The starting design is an 80-residue helical minibinder set against a Tobe domain protein from an unclassified Bacteroidota bacterium.

Target sequence: MNKLKGEIYHVQTAEGITLVDIRIDEDEFSSLIINSDSTDEYISVGNKVNMLFKETEISVKSFRERHNKKRQNKIITEVEAIKKGEVLSELKFLYKAKLITAIILTRLLDELKLKIGEKAILILRTQEILLSSVS

Starting design: SIKELLKKLAKEVFKDDIDKDKIERMAKTIMKEAKGKPEVEKLLQKFIKAVRKNPDPDDEKIQNSLFSIILEVLRALKKQ

Predicted starting complex, target first:
């Protein structure tokens, strides 16, 4: 489970559906929460929040490929380590002094041709980012 | 219920590779269940038009626009 701390800058809520916009420096993220009671006290503009996302729920793209135009849920960072397995491979990326771990199919890693030190694009899905209180 | 269908629609809108035919069918189903609520029908027609006009599922501006309409539908249902 990856964990990044950010600040909530916008919240939209209707009838148990909430969209939370989160910032880490210049990088913008969003998390879709369904069946929220809108009474979660830590979900307020200006509060710090932990973003949680699984290693298997990260889409990894090469920076050399056609540019993705997403503004949110995108991290551009460098490959720090690669542990290649027969079926699954583990990639580590350094982001804001934290390591992000992604687990992808080895055949995808081979297609990406990523090497240690190269830039990659990490795409997170809005419905797969979980939130937890920092307190 | 219409609320449950709208929750499922919101999840589909935020998937990678959006299934445009699926989200259009879901919106049409919701519109049929909301018969007699012209504000809701108008908003769902707006949703369907936006889906048909925009081919790129990776465009987050389109995803956010579609989600905003879903919220408008939810608010309109609450008012009746």
């Amino acid at each position: 489970m990856n964990k990044l701390k950010g600040e909530i800058y916008h919240v939209q809520t209707a009838e148990g559906i909430t969209l939370v916009d989160i910032r880490i420096d210049e990088d913008e993220f969003s998390s879709l929460i369904i069946n929220s009671d809108s009474t979660d006290e830590y979900i307020s503009v200006g509060n710090k929040v932990n973003m949680l996302f699984k290693e298997t729920e990260i889409s990894v793209k090469s920076f050399r490929e056609r540019h993705n135009k997403k503004r949110q849920n995108k991290i551009i960072t460098e490959v720090e380590a690669i542990k290649k397995g027969e079926v699954l491979s583990e990639l580590k990326f350094l982001y804001k002094a934290k390591l992000i771990t992604a687990i992808i199919l080895t055949r995808l890693l081979d297609e990406l041709k990523l090497k240690i030190g190269e830039k990659a694009i990490l795409i997170l899905r809005t419905q797969e980012i979980l939130l937890s209180s920092v307190s | 219920s219409i609320k449950e269908l709208l929750k499922k629609l919101a999840k589909e809108v935020f998937k990678d590779d959006i299934d445009k035919d699926k989200i259009e069918r879901m919106a049409k189903t919701i519109m049929k269940e909301a018969k007699g609520k012209p504000e809701v029908e108008k908003l769902l027609q707006k949703f369907i038009k936006a889906v048909r006009k925009n081919p790129d599922p990776d465009d987050e501006k389109i995803q956010n626009s579609l989600f905003s309409i879903i919220l408008e539908v939810l608010r309109a249902l609450k008012k009746q």

The binder lays its first and fourth helices across the target's strands. Its Phe14 and Phe67 meet a hydrophobic patch around target Leu19 and Leu32. On one flank, binder Lys3 and Lys78 pair with target Glu15; on the other, binder Glu60 reaches the target loop carrying Lys70, Arg71 and Gln72. All structures here are models, and all outcomes are predicted from those models rather than measured.

## Step 1: Positions 60 and 63

What happens when E60Q and Q63I enter helix 4 together?

The design ranks far better and becomes the current lead. Gln60 gives up glutamate's salt bridge to target Lys70 but adds a hydrogen bond to the target's Gln72 side chain. Ile63 rests against target Arg71, whereas Gln63 only grazed Lys70. The binder's backbone also gains hydrogen bonds to target Arg71 and Asn68, although binder Asp16 loses its salt bridge to target Arg125. A snugger fit along this loop may explain the gain, but neither substitution can take sole credit.

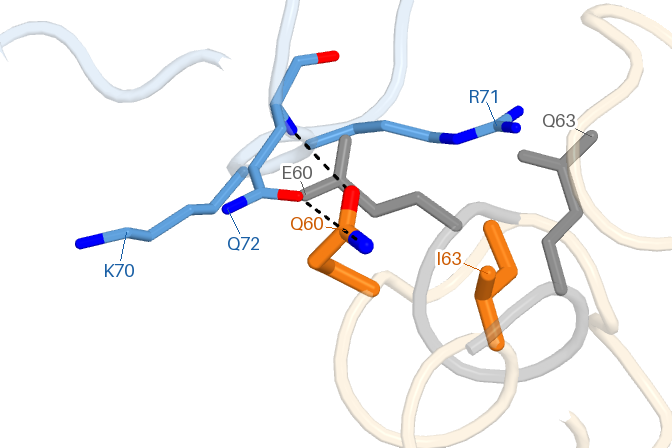
E60Q and Q63I beside target Lys70, Arg71 and Gln72, with old side chains gray, new ones orange and target residues blue. Throughout, dashed lines are the polar contacts of just the one model drawn; the text follows the consensus of the predictions, so the two can differ.

## Step 2: Position 7

How does K7H, in helix 1, compare with the current lead?

It ranks better and is carried forward. Lys7 lay against target Ile17 and Ile34 and hydrogen-bonded to Asn35. His7 keeps both isoleucines, adds target Gly16 and bonds to the backbone of target Glu15 instead. A compact ring with polar nitrogens seems to suit this meeting of hydrophobic surface and exposed backbone.

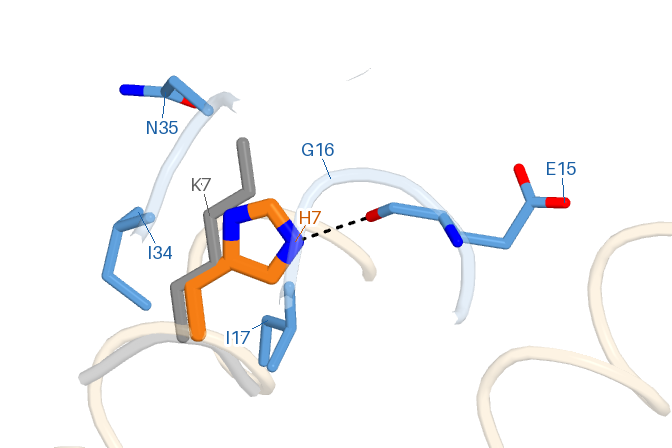
K7H among target Glu15, Gly16, Ile17, Ile34 and Asn35.

## Step 3: Positions 40 and 60

What follows from V40I in helix 3 combined with Q60E?

The pair is predicted to impair binding severely. Binder position 40 makes no lasting target contact with either residue. Glu60 forms a salt bridge with target Arg71 but drops the bond to the Gln72 side chain, and binder Lys15, Asp16 and Asp58 lose backbone hydrogen bonds to the same loop. Glutamate is the likelier culprit, though V40I could matter through the fold.

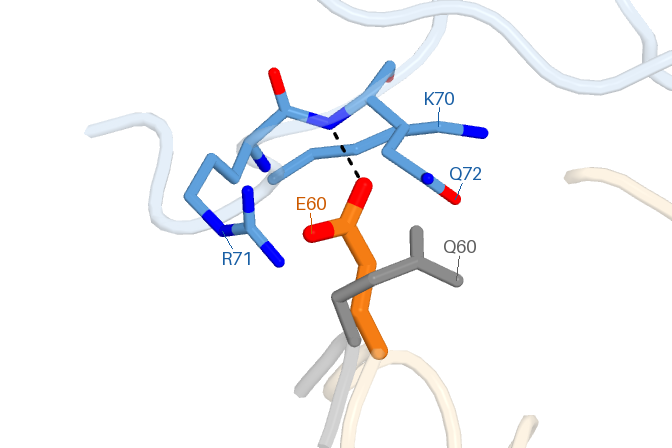
Q60E beside target Lys70, Arg71 and Gln72.

## Step 4: Position 74

What does L74N do in helix 4?

It makes the design far less likely to bind, by the model. Leu74 nestles against target Glu15 and Ile17; with asparagine, no reliable bound arrangement emerges. A shorter, polar side chain probably cannot supply leucine's hydrophobic cover, and asparagine is also a poorer helix former.

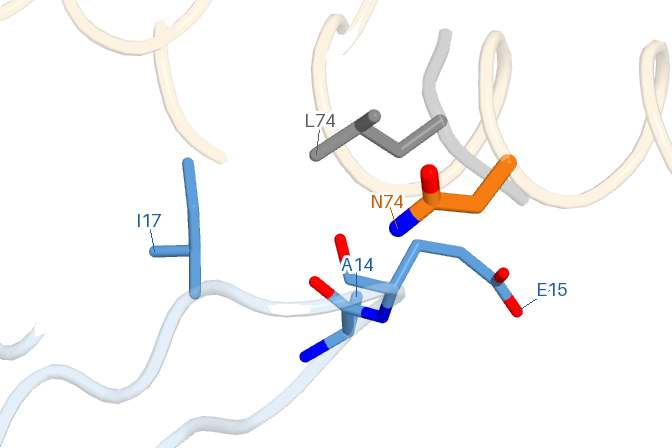
L74N overlaid on the earlier design's pose, near target Ala14, Glu15 and Ile17.

## Step 5: Position 78

How does K78Q fare near the end of helix 4?

It ranks worse. Gln78 still touches target Glu15, but a neutral amide cannot keep lysine's salt bridge, which suggests that the positive charge matters here.

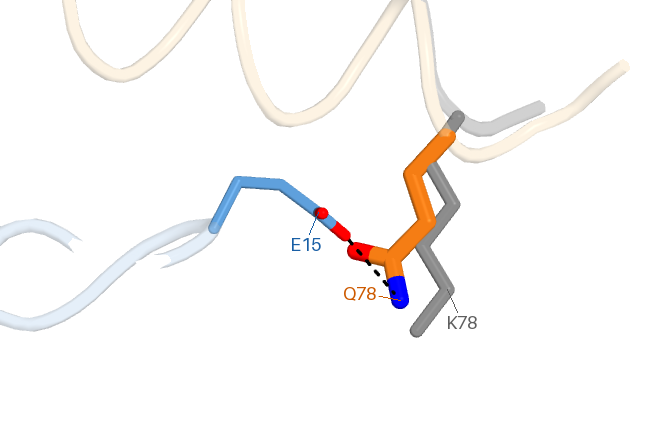
K78Q next to target Glu15.

## Step 6: Position 75

What is the effect of R75W, also in helix 4?

This substitution is expected to hurt. Arg75 leans on target Ala14, while Trp75 finds no consistent partner. The rigid ring may be unable to settle where a flexible chain can.

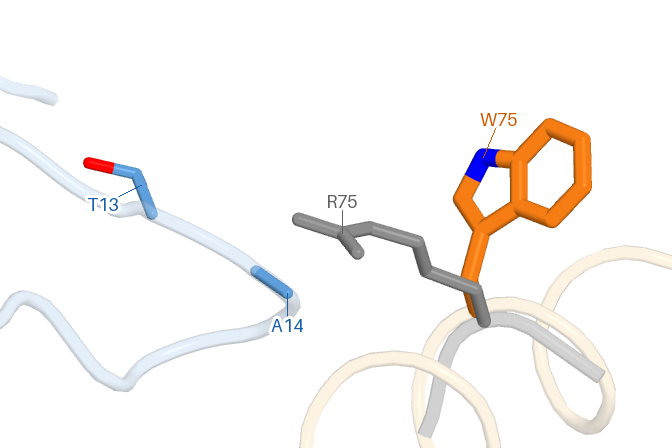
R75W near target Thr13 and Ala14.

## Step 7: Position 16

What comes of D16Q, in the loop after helix 1?

It is predicted to be harmless but no improvement, so the current lead stays. Asp16 has a salt bridge with target Arg125 and a backbone hydrogen bond to Arg71. Gln16 instead bonds to target Ser59 and touches Ile123, while binder Asp58 and Asp59 let go of target Asn68 and Lys70. Gains and losses appear to cancel.

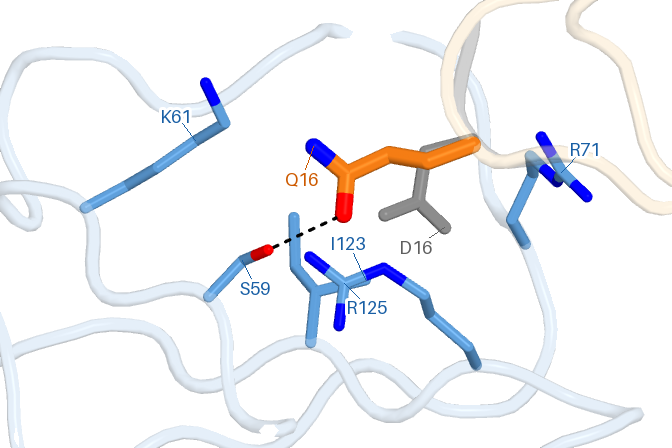
D16Q with target Ser59, Lys61, Arg71, Ile123 and Arg125.

## Step 8: Positions 11 and 74

How do K11M in helix 1 and L74K in helix 4 perform together?

They rank far worse. Lys11 lay against target Ile34, and Leu74 against target Glu15 and Ile17, but the variant has no dependable pose from which to read contacts. Since L74N alone was similarly damaging, losing the leucine could be enough; the share of K11M is unknown.

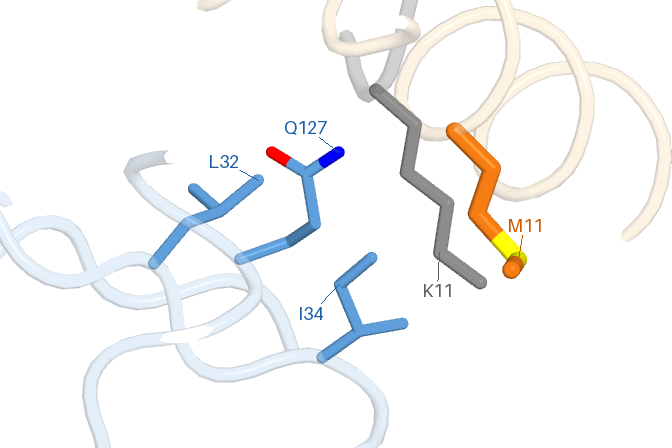
K11M near target Leu32, Ile34 and Gln127.

## Step 9: Positions 60 and 75

What results from pairing Q60E with R75A?

The model makes this variant much less likely to bind. Glu60 touches target Gln72 without glutamine's hydrogen bonds, and little Ala75 no longer reaches target Ala14. The binder's backbone bonds to target Arg71 and Asn68 vanish, as in step 3. That repetition casts suspicion on glutamate, although Q60E is not tested alone in either step.

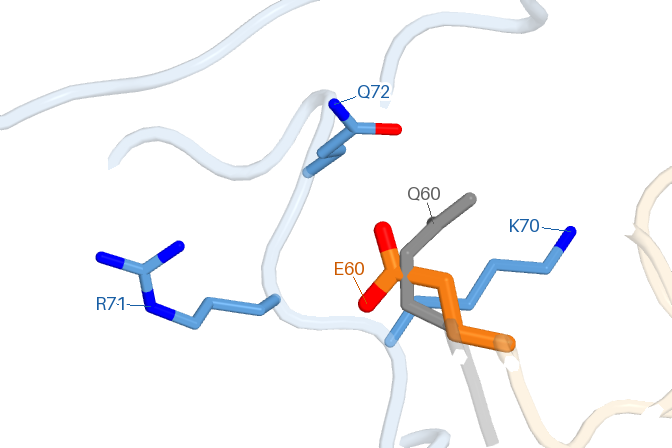
Q60E facing target Lys70, Arg71 and Gln72.

## Step 10: Positions 63 and 78

Where do I63V and K78R, both in helix 4, leave the design?

It ranks worse than the current lead. Arg78 preserves the salt bridge with target Glu15, but the shorter Val63 loses touch with target Arg71, as does the backbone of binder Asp16. The contacts point toward valine as the cause without clearing arginine.

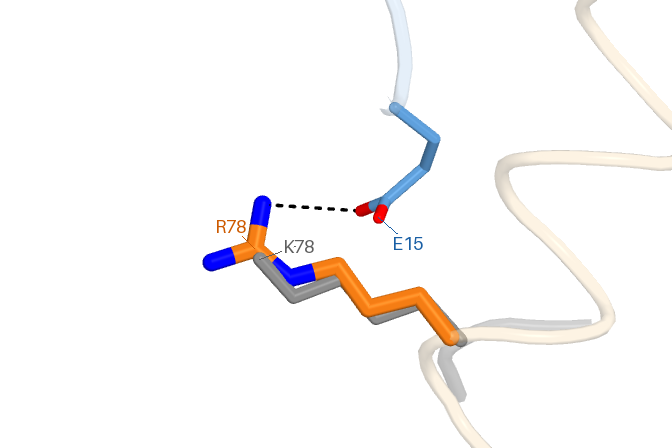
K78R next to target Glu15.

## Step 11: Positions 67 and 71

What do F67Y and L71V do in the middle of helix 4?

Together they are predicted to be very harmful. Tyr67 keeps phenylalanine's contacts with target Ile17, Leu19 and Leu32, while Val71 touches target Ala14 in place of Gln12. Binder Asp59 loses target Lys70, and binder Arg75 loses Ala14. A hydroxyl on a hydrophobic patch may be costly, as may a beta-branched residue in a helix; the two effects cannot be separated.

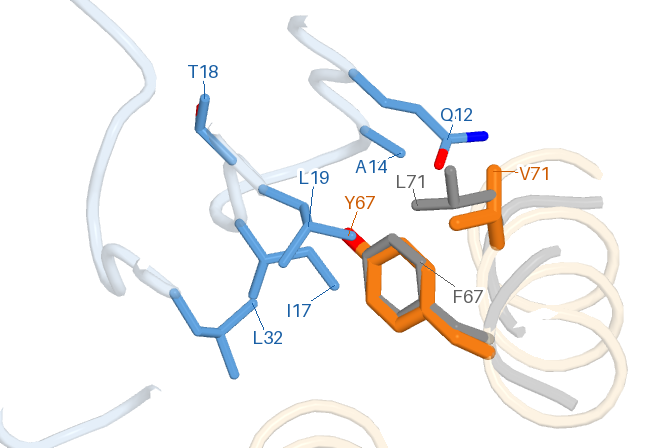
F67Y and L71V against target Gln12, Ala14, Ile17, Leu19 and Leu32.

## Step 12: Positions 11 and 56

How does the design respond to K11Y plus D56E, in the loop before helix 4?

It ranks far worse. Tyr11 keeps target Ile34 and adds Gln127, while Glu56 lacks even aspartate's faint touch on target Asn68. Despite new contacts with target Lys70, the binder's backbone bonds to Arg71 and Asn68 disappear. Either substitution might shift the binder against that loop.

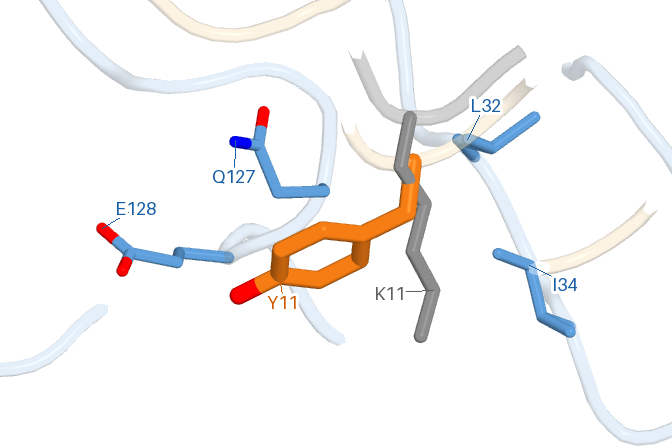
K11Y near target Leu32, Ile34, Gln127 and Glu128.

## Step 13: Position 67

What does F67W do on its own?

It ranks about the same and is not kept. Trp67 covers target Ile17, Leu19 and Leu32 as phenylalanine does and adds a hydrogen bond to Gln12. However, binder Asp16, Asp58 and Asp59 lose contacts along the target's Asn68–Arg71 stretch, perhaps offsetting the gain. The patch apparently has room for a larger ring.

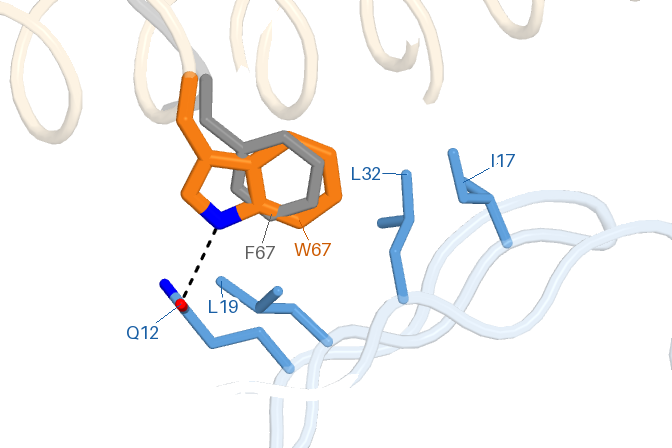
F67W against target Gln12, Ile17, Leu19 and Leu32.

## Step 14: Position 17

How does D17E, in the loop after helix 1, turn out?

It is predicted to improve binding and joins the current lead. Neither residue holds a stable contact with the target in this comparison, so the contacts leave the gain unexplained.

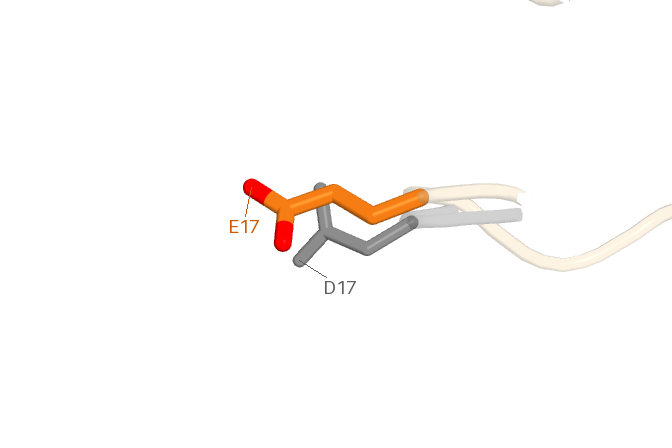
D17E, with no target residue close enough to be drawn.

## Step 15: Positions 15 and 31

What happens with K15E in that loop and M31K in helix 2?

The pair is expected to help, and both are carried forward. Binder Glu15 retains the backbone bond to target Arg71, takes over the Arg125 salt bridge from binder Asp16 and hydrogen-bonds to target Gln127. Binder Gln60 also gains a bond to target Arg71, while position 31 stays clear of the target. Reversing the charge near Arg125 is a plausible explanation, though M31K may contribute indirectly.

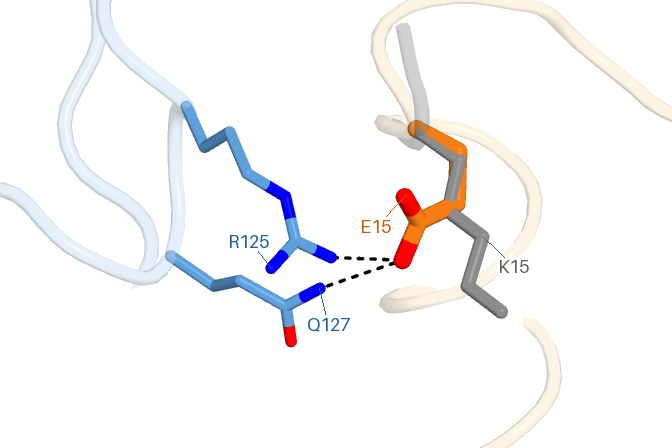
K15E beside target Arg125 and Gln127.

## Step 16: Position 15

What does E15P do at the same binder position?

Proline is predicted to impair binding. The backbone bond to target Arg71 survives, but the links to target Arg125 and Gln127 go, as does a hydrogen bond from binder Asp58 to target Asn68. This supports a role for the glutamate side chain, though proline also stiffens the loop.

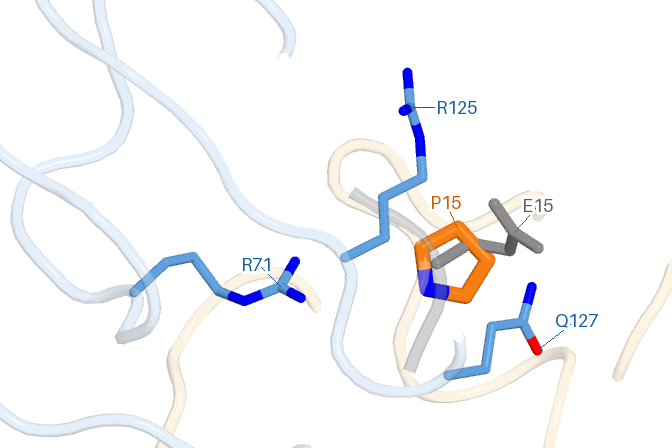
E15P near target Arg71, Arg125 and Gln127.

## What the target asks of a binder

The best design comes from step 15 and ranks far better than the start. It carries K7H, K15E, D17E, M31K, E60Q and Q63I, and in its confidently modelled interface, binder Glu17 now forms a salt bridge with target Lys61.

Best design: SIKELLHKLAKEVFEDEIDKDKIERMAKTIKKEAKGKPEVEKLLQKFIKAVRKNPDPDDQKIINSLFSIILEVLRALKKQ

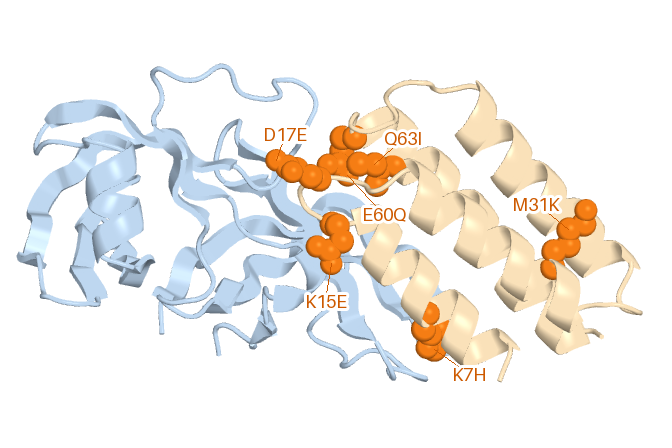
The whole final complex, with the target pale blue, the binder pale orange and side chains that differ from the start shown as orange spheres.

At the center, the predictions favor hydrophobic cover for target Ile17, Leu19 and Leu32, supplied by binder Phe14 and Phe67, with tryptophan tolerated at 67. Around target Gln12 through Ile17, they favor histidine at binder position 7, leucine at 74, arginine at 75 and a positive charge at 78. Lys11 and Leu71 are worth keeping, though neither is tested alone.

On the basic flank, they favor glutamate at binder positions 15 and 17, facing target Arg125 and Lys61. Against target Arg71 and Gln72, the preferred pairing is neutral Gln60 with hydrophobic Ile63, accompanied by backbone hydrogen bonds to Arg71 and Asn68.

The predictions argue against asparagine at binder position 74, glutamine at 78, tryptophan at 75 and proline at 15. Combinations containing Glu60, Val63, Lys74, Tyr11 or Tyr67 also fare poorly, with the blame less certain. Charge matching alone is an unreliable guide: a variant can gain a salt bridge to the target's Lys70–Gln72 loop and still rank far worse.